# Mutating a minibinder against a bacterial methyltransferase domain-containing protein

The target was a methyltransferase domain-containing protein from bacteria.

Target sequence: MGLWSPHPARLHHDGPPARAACRTVSPRRPAPEESPSLVAEIEGYRRDPEFLATLRGRDFRFRTAWGLFSPREVDLGSALLIEHLDEVGVTEGADTVDIGCGYGAIGLVLASMAPRGETWLLDKDFVAVERARLNAEANHLTNVKAVLSNGLSAVPPGRLFDVATANLPAKAGNEMLTLILADAHAHLKPGGRLTVVTTNALRRFIERMFEELFGNSEKVKQGRLHTVSMAEKR

Starting binder sequence: SPEDELNRLLDEAEDRGLHDEVEAEEAEFKEYLKEEGLEDISDDESRALFSEVLRLLLAGGSGSARARRRARR

Here is the predicted structure of the unmutated complex.
Amino acid sequence: MGLWSPHPARLHHDGPPARAACRTVSPRRPAPEESPSLVAEIEGYRRDPEFLATLRGRDFRFRTAWGLFSPREVDLGSALLIEHLDEVGVTEGADTVDIGCGYGAIGLVLASMAPRGETWLLDKDFVAVERARLNAEANHLTNVKAVLSNGLSAVPPGRLFDVATANLPAKAGNEMLTLILADAHAHLKPGGRLTVVTTNALRRFIERMFEELFGNSEKVKQGRLHTVSMAEKR
Amino acid sequence: SPEDELNRLLDEAEDRGLHDEVEAEEAEFKEYLKEEGLEDISDDESRALFSEVLRLLLAGGSGSARARRRARR
């Protein structure tokens, strides 16, 4: 059955198209000029998106960019991980790293929780790193080091962390996911913890990799579509 | 429990090599909840709804959350 119909009860909606403000391509009649509303839309898009978020009771301001992941709001996976950071062991002096940091949602929260430690934010996207630096400044977090890095490749071999976090997308591919997990293990202090959030479909892969690399795995929280998993380096 | 049933279906889908299809359905289901104003339902209700999506997928159907919305689920 290609089309399904849950009984959610509610499911009952057939999606109502309130006349969504979608522009349709229709045969062109003689018309004067291009619509001014498209020109206004384009000019508006030239400004970077910005939003406020309250994360763990603290307000953060984020300036993002079109093309970055979740440019208008903190994505649900990152939010789930952030909500459970109490369970991760971030102390005020912890050295922390967020791998694939984007514009800094998880990483700036880590930095605010560990003001006497150093927080590294790693991303392979130059625009993400620039925005992460900007956002650290805008939120008055002076303990942040945002670094252009493919996974942890830019981290010096002797640099170790107490806490590592990552929001890992399936589309990174198993090879890159495996490298990130292995390198995170190598860059943790004994007793350090790696906490990741993935879609629920990836949870078994993460559990297997955690058992193989760390010898342990804990499901911190499984939400609607995402799972937060943690492992400790012994 | 709804979490256990969801995990059973996810594991079955993975064992059948349907990982990419499940990822696509997860993305569509997220948009479905937002479009239908269902973001405030409980986690277990959401898990139960997505389990229905997975049951259809495993039965050989292709079931985007959007298509289900139209079909009244």
């Amino acid at each position: 059955m290609g089309l399904w119909s849950p009984h959610p009860a509610r499911l009952h909606h057939d999606g109502p198209p309130a006349r969504a403000a979608c522009r349709t391509v229709s045969p062109r009649r003689p018309a004067p000029e291009e619509s001014p509303s498209l020109v206004a839309e384009i000019e508006g898009y030239r400004r970077d998106p910005e939003f406020l978020a309250t994360l763990r009771g603290r307000d953060f301001r984020f300036r993002t960019a079109w093309g970055l992941f979740s440019p208008r709001e903190v994505d649900l996976g990152s939010a789930l991980l952030i909500e459970h950071l109490d369970e991760v062991g971030v102390t005020e002096g912890a050295d922390t790293v967020d791998i694939g940091c984007g514009y800094g949602a998880i990483g700036l929260v880590l930095a605010s929780m560990a003001p006497r430690g150093e927080t590294w934010l790693l991303d392979k996207d130059f625009v993400a790193v620039e925005r992460a630096r900007l956002n650290a400044e805008a939120n008055h977090l002076t303990n942040v080091k945002a670094v252009l890095s493919n996974g942890l490749s830019a981290v010096p071999p002797g640099r170790l962390f107490d806490v590592a976090t990552a929001n890992l997308p399936a589309k990174a591919g198993n090879e890159m996911l495996t490298l990130i997990l292995a390198d995170a293990h190598a860059h943790l202090k004994p007793g350090g913890r790696l906490t990741v959030v993935t879609t629920n479909a990836l949870r078994r892969f993460i559990e297997r990799m955690f058992e193989e690399l760390f010898g342990n795995s804990e499901k911190v929280k499984q939400g609607r579509l995402h799972t937060v998993s943690m492992a400790e380096k012994r | 429990s709804p979490e256990d049933e969801l995990n059973r279906l996810l594991d079955e889908a993975e064992d059948r090599g349907l990982h990419d299809e499940v990822e696509a359905e997860e993305a569509e289901f997220k948009e479905y909840l937002k479009e239908e104003g269902l973001e405030d339902i409980s986690d277990d209700e959401s898990r139960a709804l997505f389990s229905e999506v997975l049951r259809l997928l495993l039965a050989g159907g292709s079931g985007s959350a959007r298509a289900r919305r139209r079909a009244r689920r």

All structures and outcomes here came from computational prediction, and none was measured in an experiment.

## 1. Positions 14, 61 and 72

Mutating the starting binder's glutamate 14, glycine 61 and arginine 72 to tyrosine seemed highly unfavorable to predicted binding. Glu14, in helix 1, had formed a salt bridge with the target's Arg204, while the other two had no lasting contacts. The variant could not be placed reliably, so the lost charge was only a possible cause. The start remained the best design so far.

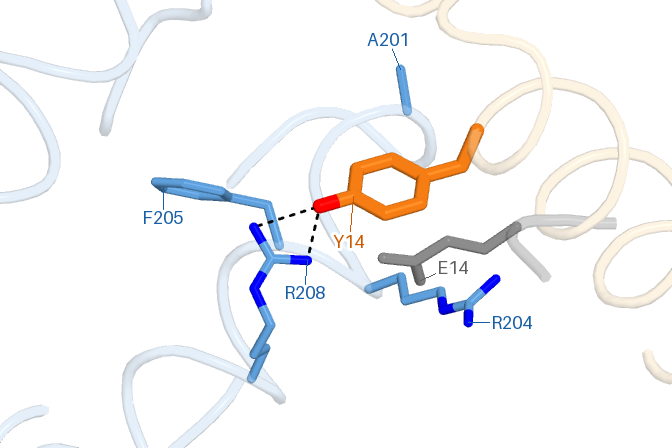
Glutamate 14 to tyrosine, with the old side chain gray, the new one orange, and target residues including Arg204 and Arg208 blue. These views use one predicted model apiece and draw its polar contacts as dashes; the description keeps to bonds found in a majority of the models.

## 2. Position 47

The arginine 47 to phenylalanine variant showed far better predicted binding and became the best design so far. In helix 3, Arg47 had hydrogen-bonded to the backbone of target Gln222, whereas the ring lay against both Gln222 and Gly223. The binder shifted, and its Asp43 gained a salt bridge with target Lys221. A flat, neutral ring probably suited this stretch because glycine leaves the backbone accessible and the flanking residues are positive.

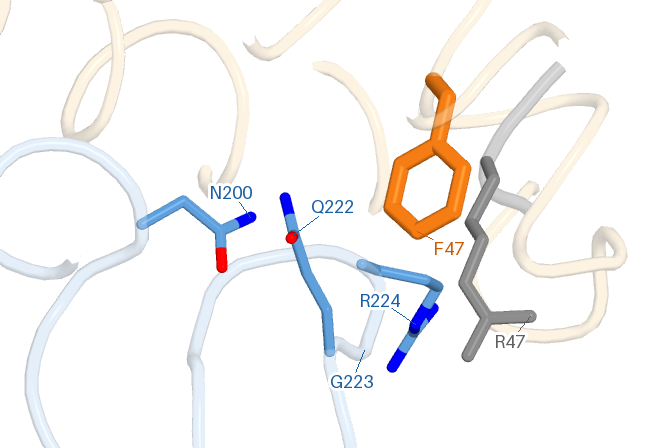
Arginine 47 to phenylalanine, beside target Gln222, Gly223 and Arg224.

## 3. Positions 23, 43 and 69

In terms of predicted binding, combining glutamate 23 to isoleucine, aspartate 43 to tyrosine and arginine 69 to alanine was an improvement, and all three were carried forward. In helix 2, Ile23 touched target Ala170 and Ala201, where glutamate had reached only Ala170. In helix 3, Tyr43 exchanged a salt bridge with target Lys221 for packing against Asp14, Lys221, Gly223 and Arg224. Position 69 stayed out of the interface. Broader packing plausibly helped, though this variant could not apportion the credit.

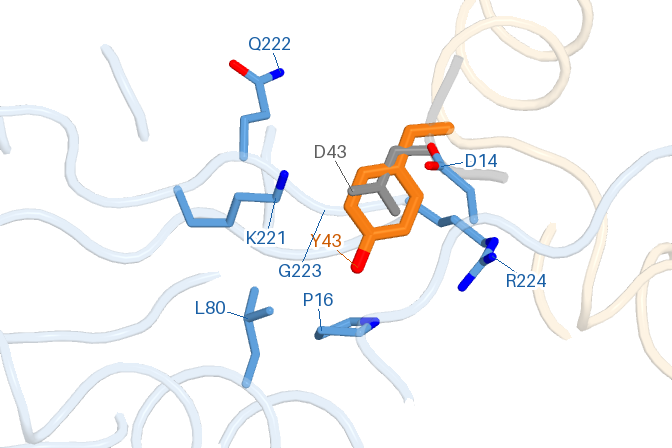
Aspartate 43 to tyrosine, among target Asp14, Lys221, Gly223 and Arg224.

## 4. Positions 7 and 41

With asparagine 7 to leucine and isoleucine 41 to glutamine, the binder was predicted to be much looser than the best design so far. In helix 1, Leu7 still leaned on target Arg203 but could not make asparagine's hydrogen bonds to Arg203 and Gln222. Loop residue 41 kept its backbone hydrogen bond to target Arg224. That pointed toward position 7 without clearing position 41, and neither mutation was kept.

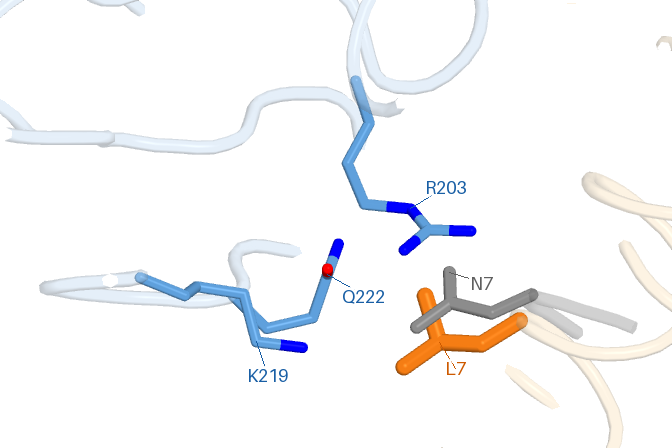
Asparagine 7 to leucine, near target Arg203, Lys219 and Gln222.

## 5. Positions 26, 36 and 43

For glutamate 26 to glutamine, glutamate 36 to valine and tyrosine 43 to tryptophan, the prediction was sharply reduced binding, and the set was dropped. Glu26, in helix 2, had hydrogen-bonded to target Thr199 and the backbone of Asn200 and Ala201, while Glu36 had no regular partner. No trustworthy complex emerged, so either the missing carboxylate at 26 or the larger ring at 43 might have been responsible.

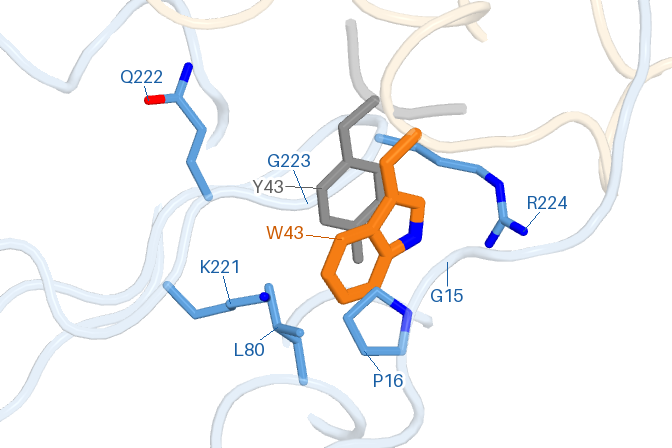
Tyrosine 43 to tryptophan, with target Pro16, Lys221 and Arg224.

## 6. Positions 37 and 44

Glycine 37 to asparagine with aspartate 44 to proline seemed inconsequential for predicted binding, and neither was retained. Position 37, in a loop, and position 44, early in helix 3, made no persistent target contact before or after. The binder shifted and its Glu39 backbone gained a hydrogen bond to target Arg224, without evident benefit. Proline is often tolerated in a helix's first turn, which may have applied here.

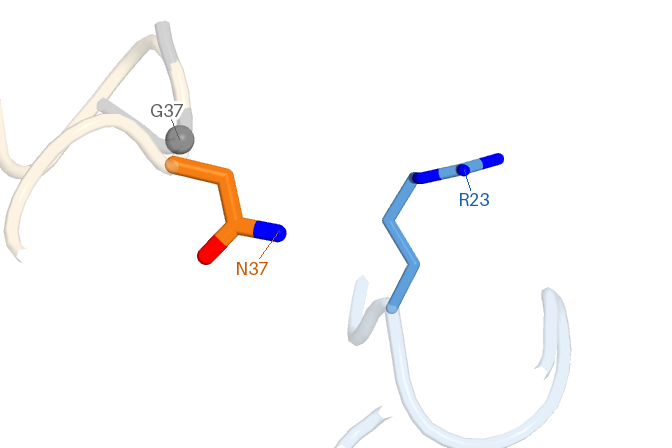
Glycine 37 to asparagine, with target Arg23 and the old binder superimposed on the new pose.

## 7. Positions 26, 44 and 46

The variant carrying glutamate 26 to asparagine, aspartate 44 to tyrosine and serine 46 to aspartate showed far poorer predicted binding and was set aside. Ser46, in helix 3, had rested against target Arg224, and Asp44 had been free of steady contacts. Asparagine, shorter and neutral, may have failed to replace Glu26's hydrogen bonds, but the modelled complex was too uncertain to tell.

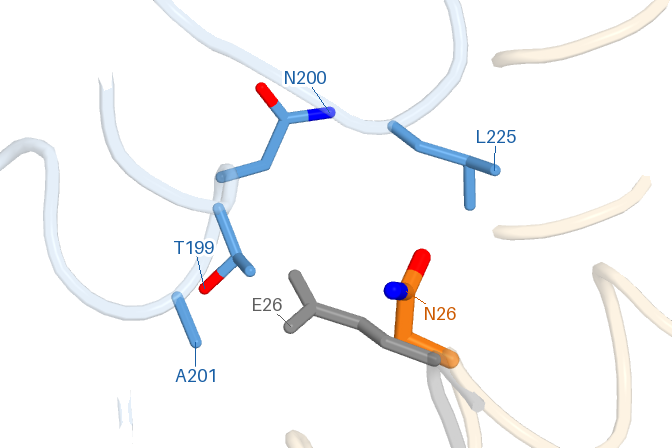
Glutamate 26 to asparagine, overlaid on the earlier design's pose beside target Thr199, Asn200 and Ala201.

## 8. Position 7

In terms of predicted binding, asparagine 7 to aspartate was a large step backward, so Asn7 stayed. Aspartate formed salt bridges with target Arg203 and Lys219 in place of the hydrogen bonds to Arg203 and Gln222. The binder moved, separating its Leu10 from target Asn200 and breaking its Glu14 salt bridge to target Arg204. The site apparently preferred an amide, which both donates and accepts hydrogen bonds, even over a complementary charge.

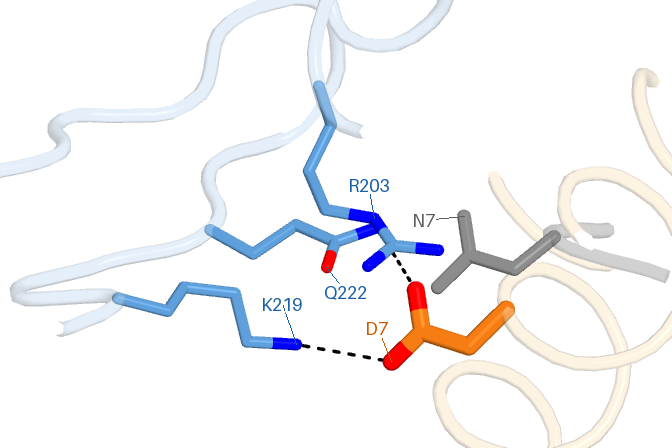
Asparagine 7 to aspartate, near target Arg203, Lys219 and Gln222.

## 9. Positions 30 and 41

Lysine 30 to glutamine with isoleucine 41 to leucine gave a binder expected to be much looser, and both were discarded. Gln30, in helix 2, still touched target Leu225, and Leu41 preserved the backbone bond to target Arg224. Farther away, binder Glu14 lost its salt bridge and binder His19 left target Ala201 and Leu202. The contacts at the mutated sites did not explain so large a drop.

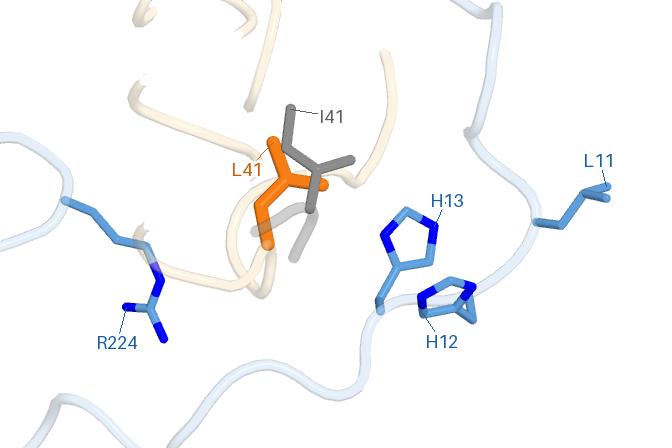
Isoleucine 41 to leucine, with target Leu11, His12, His13 and Arg224.

## 10. Position 26

For glutamate 26 to methionine, the prediction was greatly reduced binding, and Glu26 was retained. Methionine has similar reach but cannot reproduce a carboxylate's hydrogen bonds to target Thr199 and the backbone of Asn200 and Ala201. This mutation alone left the binder without a dependable placement, suggesting that those polar contacts anchored helix 2.

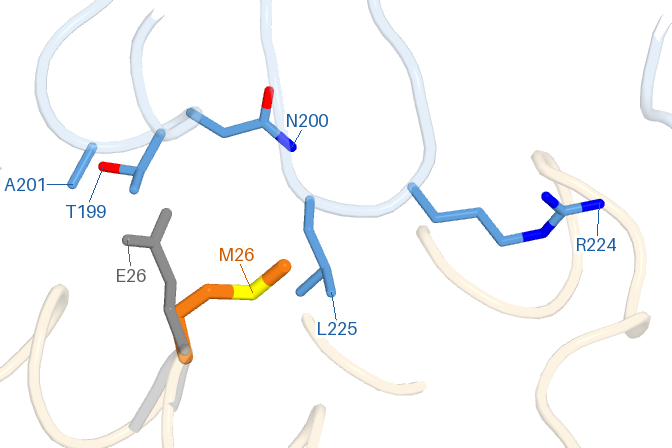
Glutamate 26 to methionine, overlaid on the earlier design's pose beside target Thr199, Asn200 and Ala201.

## 11. Positions 36 and 45

Placed in the best design so far, glutamate 36 to arginine and glutamate 45 to tryptophan seemed unfavorable to predicted binding and went no further. Neither glutamate had steadily engaged the target, nor did Arg36, although Trp45 in helix 3 reached target Pro8. The contacts left the decline unexplained. Removing two negative charges opposite a largely basic site was one possible cause.

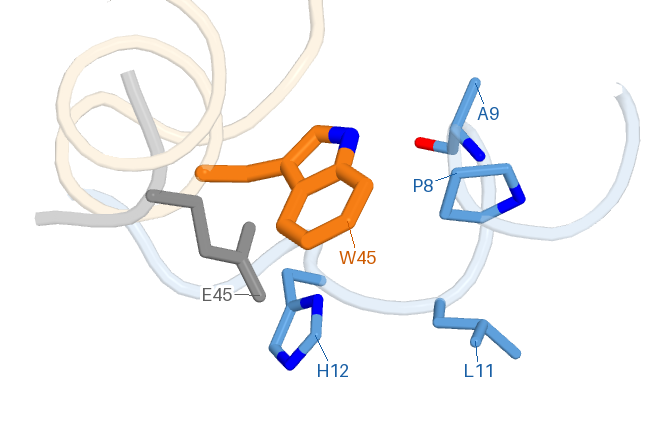
Glutamate 45 to tryptophan, near target Pro8, Leu11 and His12.

## 12. Positions 11, 37 and 47

The variant with aspartate 11 to glutamate, glycine 37 to lysine and phenylalanine 47 to tryptophan showed much poorer predicted binding and was not kept. In helix 1, Asp11 had formed salt bridges with both target Arg203 and Arg204, but Glu11 held only the first. Trp47 kept the ring's packing and added a hydrogen bond to the backbone of target Gly223, while Lys37 found no partner. The binder shifted and its Glu14 also lost its bridge to target Arg204, so weaker charge pairing there may have contributed.

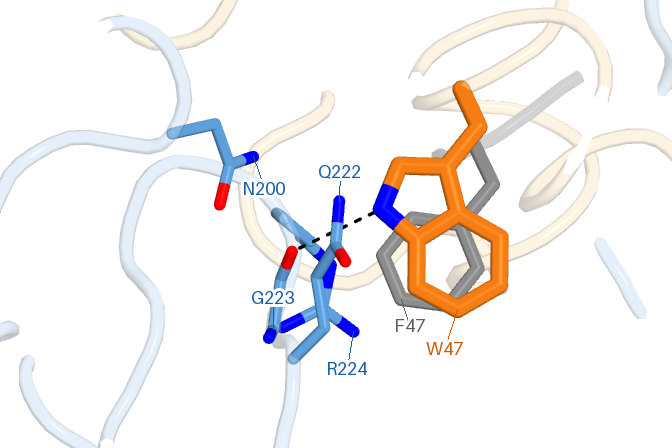
Phenylalanine 47 to tryptophan, beside target Gln222, Gly223 and Arg224.

## 13. Positions 11, 39 and 43

In terms of predicted binding, aspartate 11 to glutamate, glutamate 39 to aspartate and tyrosine 43 to arginine were together a major setback, and none was adopted. Loop residue Glu39 had only grazed target Arg224. Lengthening residue 11 might have disturbed its salt bridges, and Arg43 might have been repelled by target Lys221 and Arg224, but there was no reliable structure to support either idea.

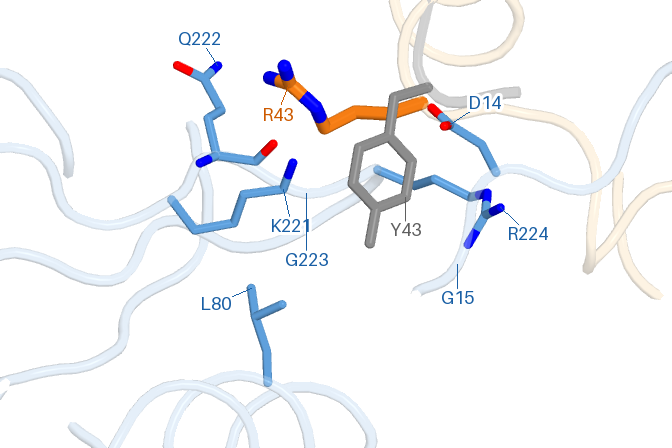
Tyrosine 43 to arginine, overlaid on the earlier design's pose among target Asp14, Lys221 and Arg224.

## 14. Position 22

With valine 22 to leucine, the binder was predicted to be looser, so Val22 stayed. Both side chains, in helix 2, sat against target Ala201. With leucine, however, binder His19 lost target Ala201 and Leu202, and binder Glu14 lost its salt bridge. The extra bulk probably propped the neighboring surfaces apart.

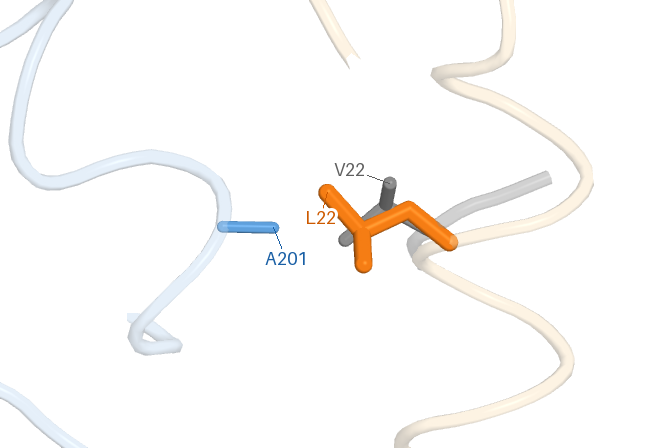
Valine 22 to leucine, beside target Ala201.

## 15. Positions 26 and 43

For glutamate 26 to aspartate with tyrosine 43 to isoleucine, the prediction was strongly reduced binding, and the pair was dropped. Asp26 still hydrogen-bonded to target Thr199 but no longer to the backbone of Asn200 and Ala201, suggesting that length mattered as well as charge. Ile43 touched target Gly223 and Arg224 but missed Asp14 and Lys221. The binder shifted and helix 1 shed contacts, for which either mutation could have been responsible.

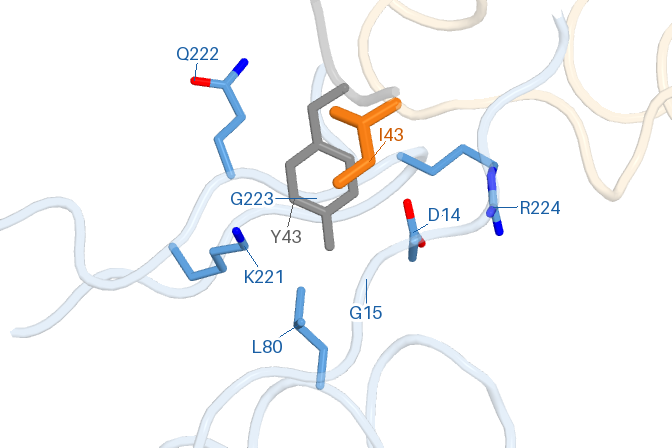
Tyrosine 43 to isoleucine, among target Asp14, Lys221, Gly223 and Arg224.

## 16. Positions 23, 42 and 47

Isoleucine 23 to methionine, serine 42 to alanine and phenylalanine 47 to asparagine together seemed unfavorable to predicted binding and were left behind. Met23 kept target Ala170 but lost Ala201, and Asn47 merely brushed the target where the ring had lain. Loop residue Ala42 gained a backbone hydrogen bond with target His12, and new salt bridges formed elsewhere, but these apparently could not offset the lost packing.

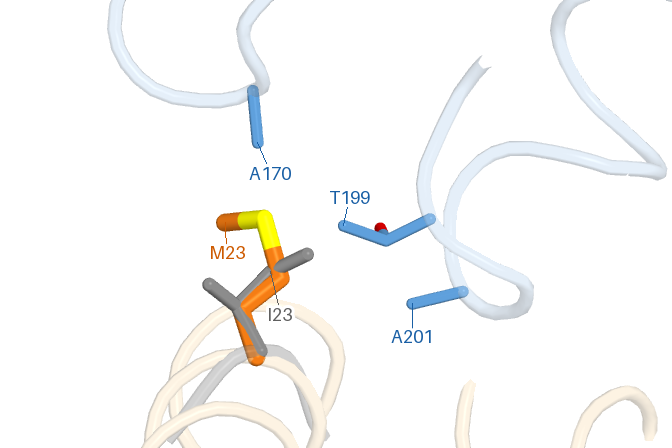
Isoleucine 23 to methionine, near target Ala170, Thr199 and Ala201.

## 17. Position 43

The tyrosine 43 to aspartate variant showed poorer predicted binding, so Tyr43 stayed. Restoring the starting residue recovered the salt bridge with target Lys221 but gave up contact with target Asp14. The binder also shifted, losing contacts made by its Glu14 and His19. This reversal isolated tyrosine's benefit and suggested that broad ring packing was worth more here than a charge pair.

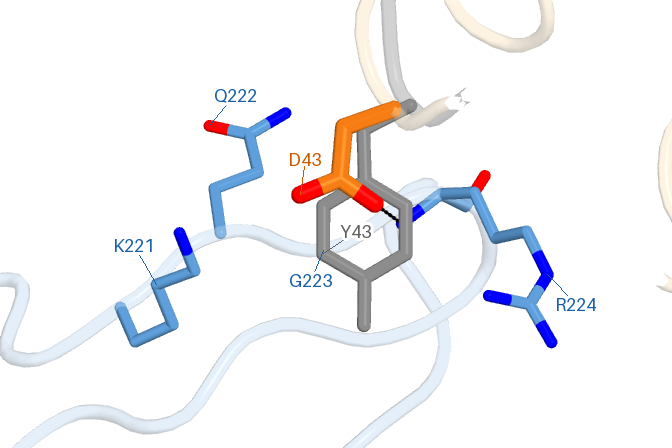
Tyrosine 43 to aspartate, with target Lys221 through Arg224 and the old binder superimposed on the new pose.

## 18. Positions 19 and 45

In terms of predicted binding, histidine 19 to valine with glutamate 45 to aspartate improved on the best design so far, and both were kept. In helix 2, Val19 only skimmed target Ala201 and Leu202, where histidine had packed. Asp45, unlike the longer glutamate, settled against target Leu11 and hydrogen-bonded to the side chain and backbone of His12. This hold on the target's loop plausibly supplied the gain, although neither mutation was tested alone.

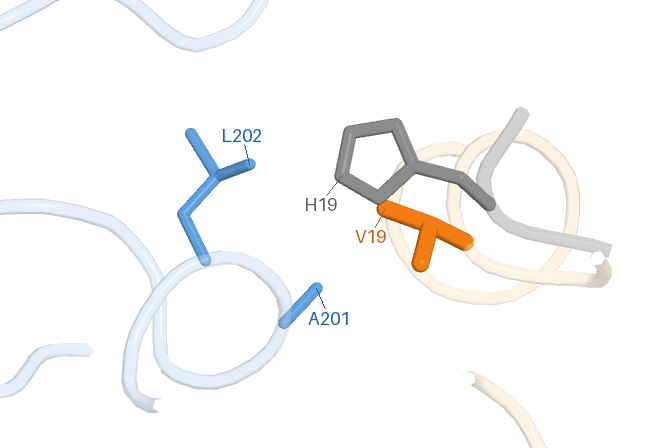
Histidine 19 to valine, beside target Ala201 and Leu202.

## The best design and what the predictions favored

The best design overall carried Val19, Ile23, Tyr43, Asp45, Phe47 and Ala69. Its predicted binding was far better than the start's, and its interface was modelled with confidence.

Final binder sequence: SPEDELNRLLDEAEDRGLVDEVIAEEAEFKEYLKEEGLEDISYDDSFALFSEVLRLLLAGGSGSARARARARR

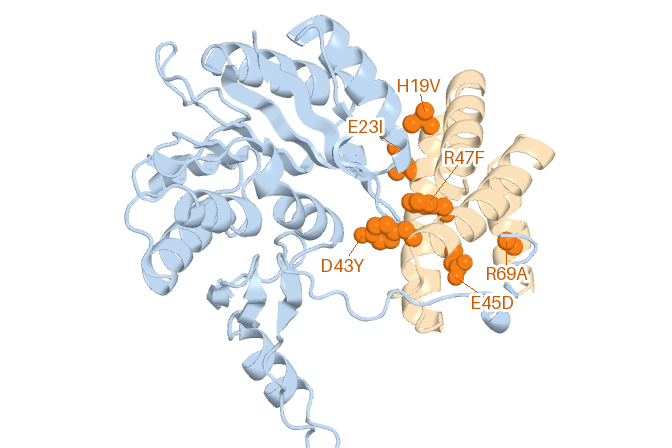
The whole final complex, with the target pale blue, the binder pale orange and side chains that differ from the start as orange spheres.

On binder helix 1, the predictions favored an amide at position 7 for target Arg203 and Gln222, with acidic residues at 11, 14 and 15 facing target Arg204. On helix 2, they favored glutamate at 26, long enough to reach the backbone of target Asn200 and Ala201, and compact hydrophobic residues at 22 and 23. On helix 3, they favored tyrosine at 43 and phenylalanine at 47 against target Lys221 through Arg224 and, less certainly, aspartate at 45 for target His12.

They weighed against replacing Asn7 or Glu26, enlarging Val22, or trading either ring for a small polar side chain. Even conservative mutations and added salt bridges could accompany weaker predicted binding, often when contacts elsewhere on the interface were lost.